Interviewer: Which surface of phage tail protein X, from Bacillota, does this nanobody cover? Both chains are numbered sequentially.

Target: MNNYDDYYDYETINGDTWDTISLDFYDDEGYSTEIMNENPKYIKVIIFDTGVKLKIPVIEEESKSTLPPWKRNDE

Starting design: QVQLQESGGGLVQAGGSLRLSCAASGSTFGINLMGWYRQAPGKQRELVAVIINGRPLYADSVKGRFTISRDNAKNTVYLQMDSLRPEDTAVYYCNAGKTLIREDQYWGQGTQVTVSS

Designer: It covers an aromatic patch: Tyr8 and Tyr10 on a strand, and the helical Phe25, Tyr26 and Tyr31. Acidic residues surround it, and the target's Val58 to Glu61 stretch runs beside the binder's CDR3. All structures and binding effects here come from computation, not measurement.

Interviewer: The binder's Thr99, in CDR3, rests against the target's Tyr26. Does T99L help or harm binding?

Designer: It is predicted to harm it. The variant has no reliable pose, so contacts cannot say why, though a larger, purely hydrophobic side chain may fit poorly here.

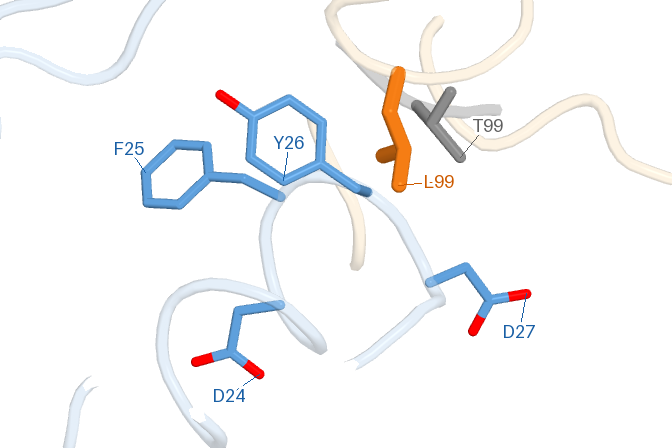
T99L near the target's Asp24 to Asp27, with the old side chain gray, the new one orange and target residues blue. These views use one predicted model apiece and draw its polar contacts as dashes; the discussion ignores those that don't recur across predictions.

Interviewer: The binder's Leu57, in CDR2, touches the target's Tyr8, Tyr10 and Phe25. Its Arg102, in CDR3, forms salt bridges with Asp6 and Glu60, touches Val58 and bonds to Ile59's backbone. Do L57F and R102Q make a better or worse binder?

Designer: A worse one, by prediction, with no dependable placement. Phenylalanine might crowd the aromatic patch, but the two mutations cannot be separated.

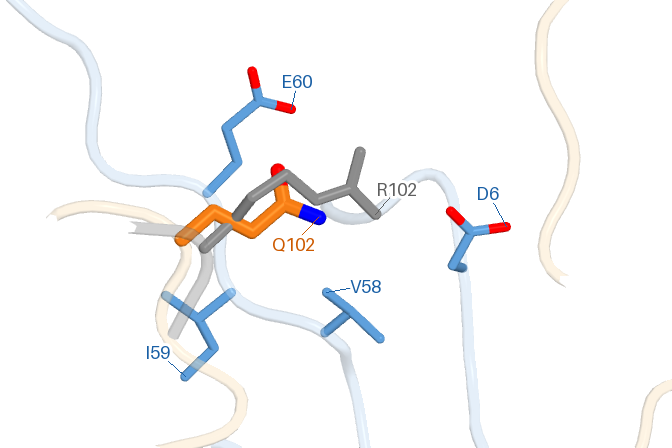
R102Q with the target's Asp6, Val58, Ile59 and Glu60.

Interviewer: In CDR3, Leu100 lies against the target's Tyr8, Phe25 and Tyr26, with backbone hydrogen bonds to Phe25 and Ile59. Ile101 touches Tyr26 and Tyr31. Characterise the effect of L100T with I101K.

Designer: Unfavourable: computed binding suffers, and the pose is uncertain. Both mutations bring polar groups to aromatic surface, which probably prefers hydrocarbon.

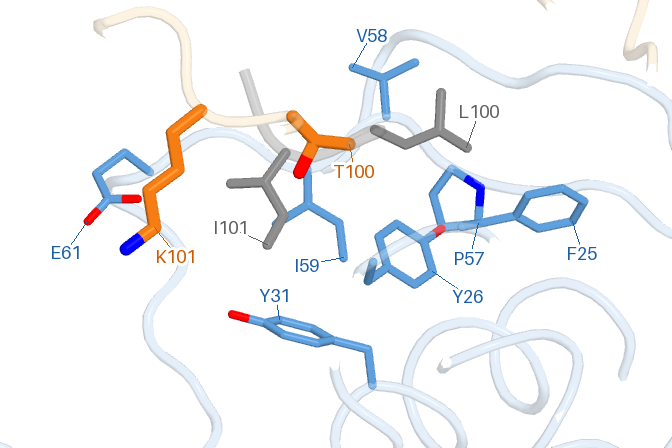
L100T and I101K laid onto the earlier design's pose, near the target's Phe25, Tyr26, Tyr31 and Ile59.

Interviewer: Next to the binder's Arg102, with its two salt bridges, Glu103 lies against the target's similarly charged Glu61. Rank R102L with E103K against the working design.

Designer: The variant appears stronger in the prediction and becomes the working design. Leu102 keeps the Val58 and Glu60 contacts and the Ile59 backbone bond, while Lys103 has no steady partner. Both salt bridges go, as does one from the binder's Arg55 to Asp16. Relief of charge repulsion may outweigh those losses, though neither mutation is isolated.

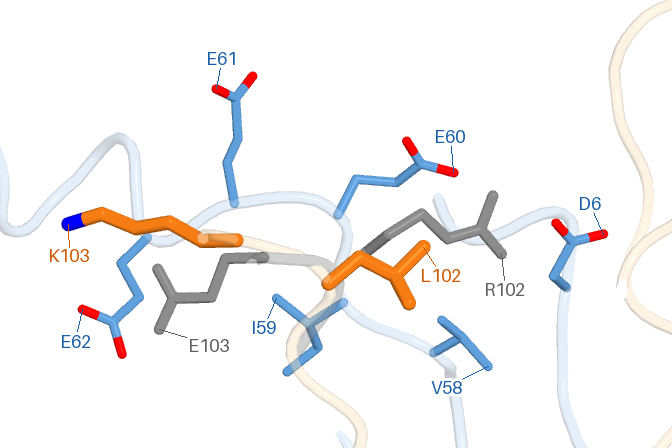
R102L and E103K with the target's Asp6 and Val58 to Glu62.

Interviewer: The binder's Ile52, in CDR2, touches the target's Phe25, as Leu100 does. Does I52V with L100V leave binding unchanged?

Designer: No, predicted binding drops sharply, and no convincing pose emerges. Both side chains shrink, and valine at 100 may fall short of the rings leucine reaches.

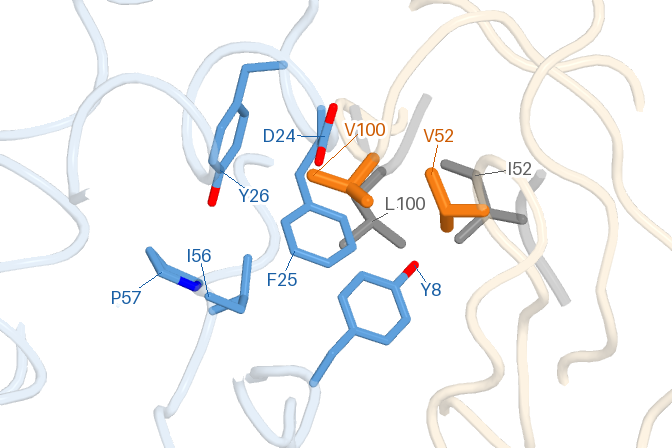
I52V and L100V around the target's Tyr8, Phe25 and Tyr26.

Interviewer: In CDR2, the binder's Tyr58 only grazes the target's Tyr8 and Asp9, while Leu100 sits among the aromatics. Does Y58V with L100S help or harm?

Designer: It harms modelled binding badly, leaving the placement unresolved. I suspect small, polar serine, since Leu100 has far more contact to lose, but Y58V may contribute.

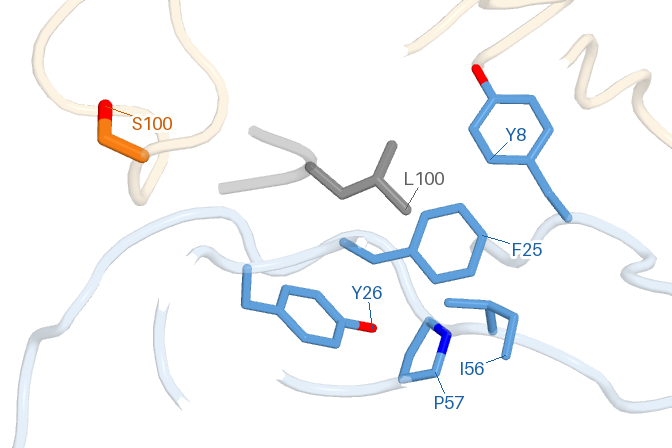
L100S laid onto the earlier design's pose, near the target's Tyr8, Phe25 and Tyr26.

Interviewer: Return to the binder's Leu57, against Tyr8, Tyr10 and Phe25. Is L57A a better or worse binder?

Designer: A better one, as computed, and it is carried forward. Alanine still touches all three rings. The binder's Arg55 regains its Asp16 salt bridge and touches Asp24, although Lys63 nears the target's positive Lys53. A smaller side chain probably lets CDR2 settle more comfortably.

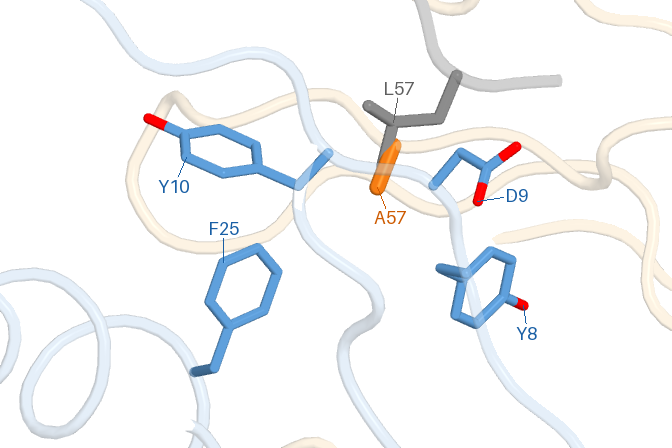
L57A with the target's Tyr8, Asp9, Tyr10 and Phe25.

Interviewer: The binder's Asn53, in CDR2, touches the target's Asp24 and hydrogen-bonds to its backbone. What is the effect of N53R?

Designer: Strongly unfavourable: predicted binding suffers. Arginine bonds to the backbone of Leu23 and Asp24 and forms a salt bridge with Asp27. Elsewhere, the binder's Lys63 loses its salt bridge with Asp9, and Lys103 loses a contact with Glu61. In this setting, the local gain may cost fit elsewhere.

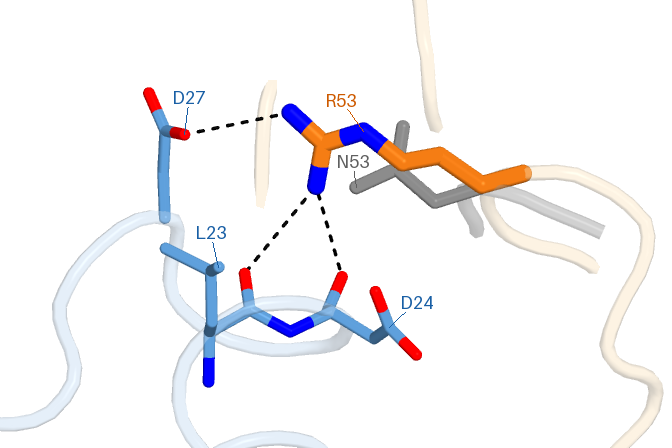
N53R with the target's Leu23, Asp24 and Asp27.

Interviewer: The binder's Thr99 now touches Tyr26 and Asp27, and its Ile101 touches Tyr26, Tyr31 and Ile59. Which binds more strongly, T99K with I101V or the working design?

Designer: The working design, by a wide predicted margin. The variant cannot be placed with confidence, so I cannot tell whether the longer lysine or the shorter valine matters more.

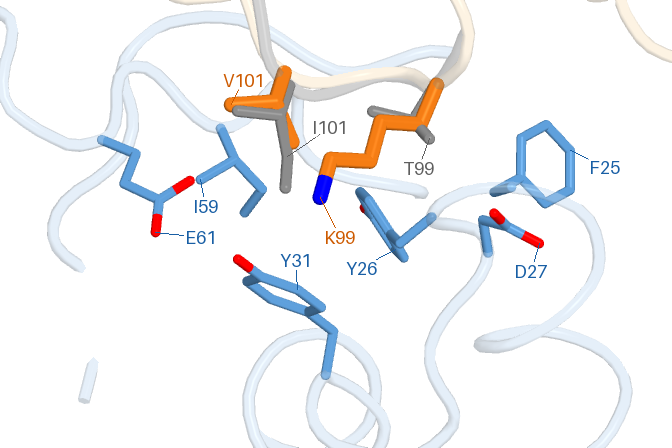
T99K and I101V near the target's Tyr26, Asp27, Tyr31 and Ile59.

Interviewer: Take T99K alone, replacing that same threonine beside Tyr26 and Asp27. Is binding unchanged?

Designer: No, computed binding falls steeply, again without a trustworthy pose. Lysine alone is enough to upset this particular design, despite the nearby acid. The contacts offer no explanation.

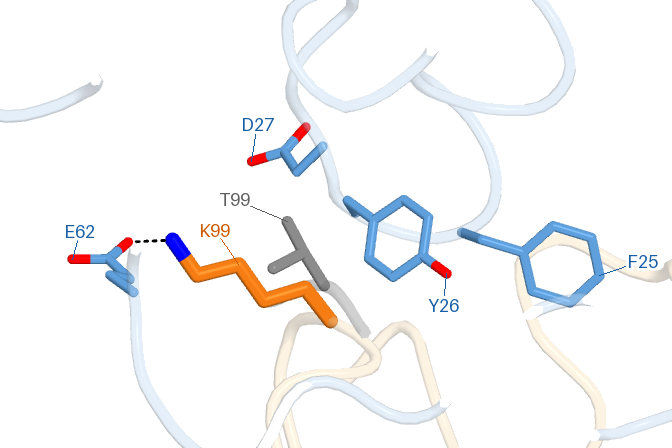
T99K near the target's Phe25, Tyr26, Asp27 and Glu62.

Interviewer: The binder's Asn53 bonds to Asp24, and its Leu100 now touches Ile56 as well as the aromatics. Does N53G with L100T help or harm?

Designer: It is expected to harm binding greatly, and the pose is unsettled. Glycine removes a hydrogen-bonding side chain, and threonine offers less hydrophobic surface. Every replacement of Leu100 so far fares badly, though always alongside another mutation.

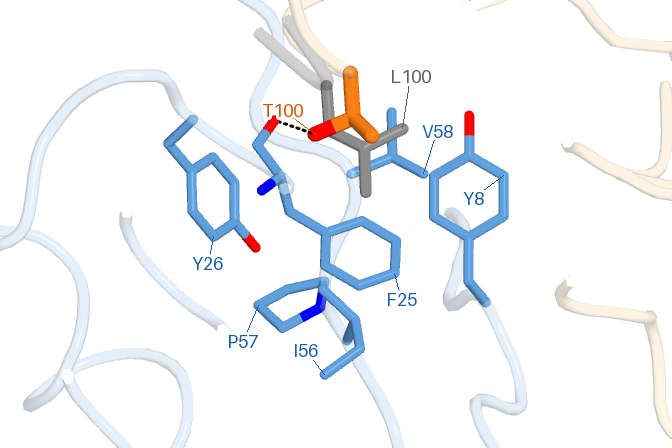
L100T with the target's Tyr8, Phe25, Tyr26 and Ile56.

Interviewer: In CDR2, Val50 touches the target's Tyr8, and Ala57 touches Tyr8, Tyr10 and Phe25. Do V50A and A57F make a better or worse binder?

Designer: A worse one in the model. Both residues keep their partners, but the binder's Arg55 loses its Asp16 salt bridge and Asp24 packing, and its Tyr58 loses a backbone bond to Asp9. Phenylalanine may prop the loop away, though V50A could share responsibility.

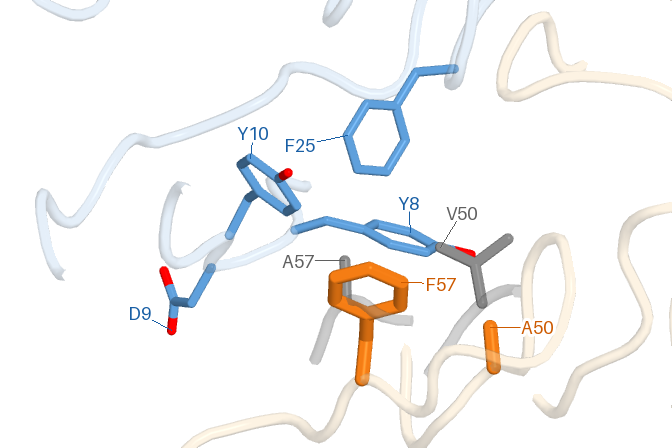
V50A and A57F with the target's Tyr8, Asp9, Tyr10 and Phe25.

Interviewer: The binder's Leu102 touches Val58 and Glu60 and bonds to Ile59's backbone. Gln105, also in CDR3, just brushes Thr66. Characterise L102S with Q105D.

Designer: Unfavourable: modelled binding weakens. Serine keeps Ile59 and Glu60 and adds a backbone bond to Glu61, but loses Val58. Asp105 makes no lasting contact. Reduced hydrophobic cover or extra negative charge near an acidic target could be responsible.

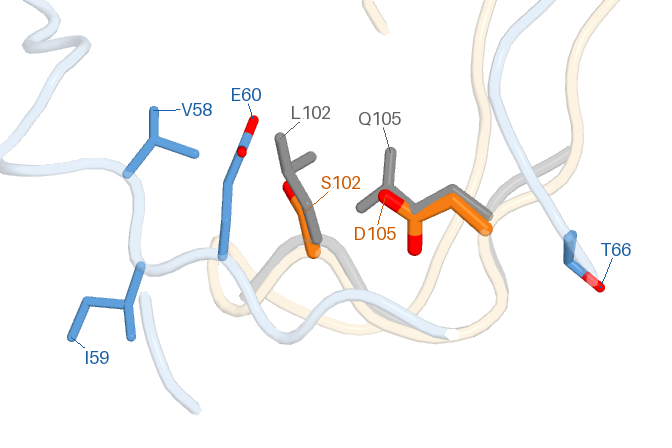
L102S and Q105D with the target's Val58, Ile59, Glu60 and Thr66.

Interviewer: In CDR2, Ile52 touches the target's Phe25, Pro56 skims Tyr10, and Tyr58 bonds to Asp9's backbone. Rank I52V, P56K and Y58Q together against the working design.

Designer: The variant is predicted to be stronger, and all three mutations carry forward. The contacts stay essentially the same, so they do not explain the gain. Added positive charge or altered loop flexibility might. Valine being acceptable at 52 also points towards L100V as the problem in their earlier pairing.

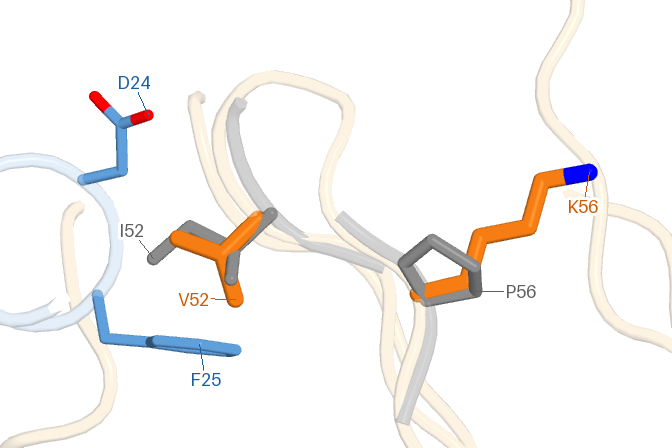
I52V and P56K with the target's Asp24 and Phe25.

Interviewer: The binder's Asn53 still bonds to Asp24, and its Thr99 touches Tyr26 and Asp27. Do N53R and T99K together leave binding unchanged?

Designer: No, predicted binding goes up, making this the working design. Arg53 bonds to the Leu23 and Asp24 backbone and pairs with Asp27, while Lys99 lies against Tyr26 and Asp27. Lys103 gains a backbone bond to Glu60, although Leu100 loses its bond to Ile59 and Leu102 leaves Val58. Each mutation alone was strongly unfavourable earlier, so they may depend on each other, on the intervening CDR2 changes, or both.

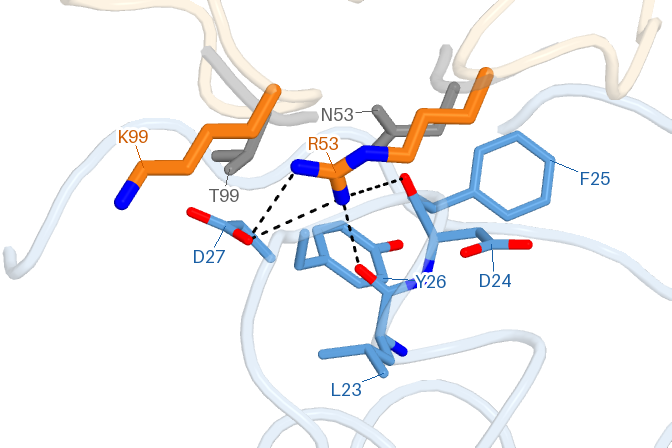
N53R and T99K with the target's Leu23 to Asp27.

Interviewer: The binder's Ala57 still meets Tyr8, Tyr10 and Phe25. Does A57L help or harm?

Designer: It harms computed binding severely. Leucine keeps those contacts and adds the target's Ile56, but the binder's Arg55 loses its contact with Ile21. As with the other variants here, bulk seems to disturb the neighbouring fit.

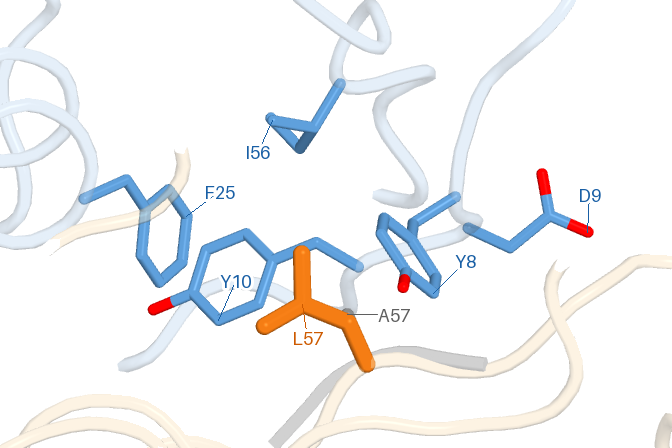
A57L with the target's Tyr8, Tyr10, Phe25 and Ile56.

Interviewer: Which design is best overall?

Designer: The one carrying I52V, N53R, P56K, L57A, Y58Q, T99K, R102L and E103K. It is predicted to bind far better than the start, with moderate confidence in the interface.

Final design: QVQLQESGGGLVQAGGSLRLSCAASGSTFGINLMGWYRQAPGKQRELVAVIVRGRKAQADSVKGRFTISRDNAKNTVYLQMDSLRPEDTAVYYCNAGKKLILKDQYWGQGTQVTVSS

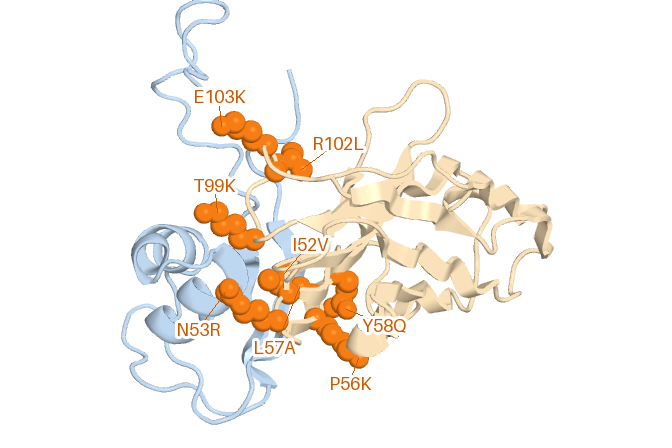
The final complex, with the target pale blue, the binder pale orange and side chains that differ from the start as orange spheres.

Interviewer: What does this target want from a binder?

Designer: The predictions favour hydrophobic cover for its aromatic patch: the binder's Leu100 against Tyr8, Phe25 and Tyr26, Ile101 against Tyr31, and Leu47, Val50 and Val52 alongside. Position 57 does best small, as alanine. Backbone bonds from binder positions 58, 100, 102 and 103 hold the edges.

Around the acidic rim they favour positive side chains: the binder's Arg55 for Asp16 and Asp24, Lys63 for Asp9, and Lys103 beside Glu61. Arg53 and Lys99, near Asp27, are favoured only as a pair in the altered CDR2 setting. Salt bridges are not needed everywhere, since leucine serves at 102. Avoid bulk at 57, shorter or polar residues at 100, and probably acidic residues towards the end of CDR3.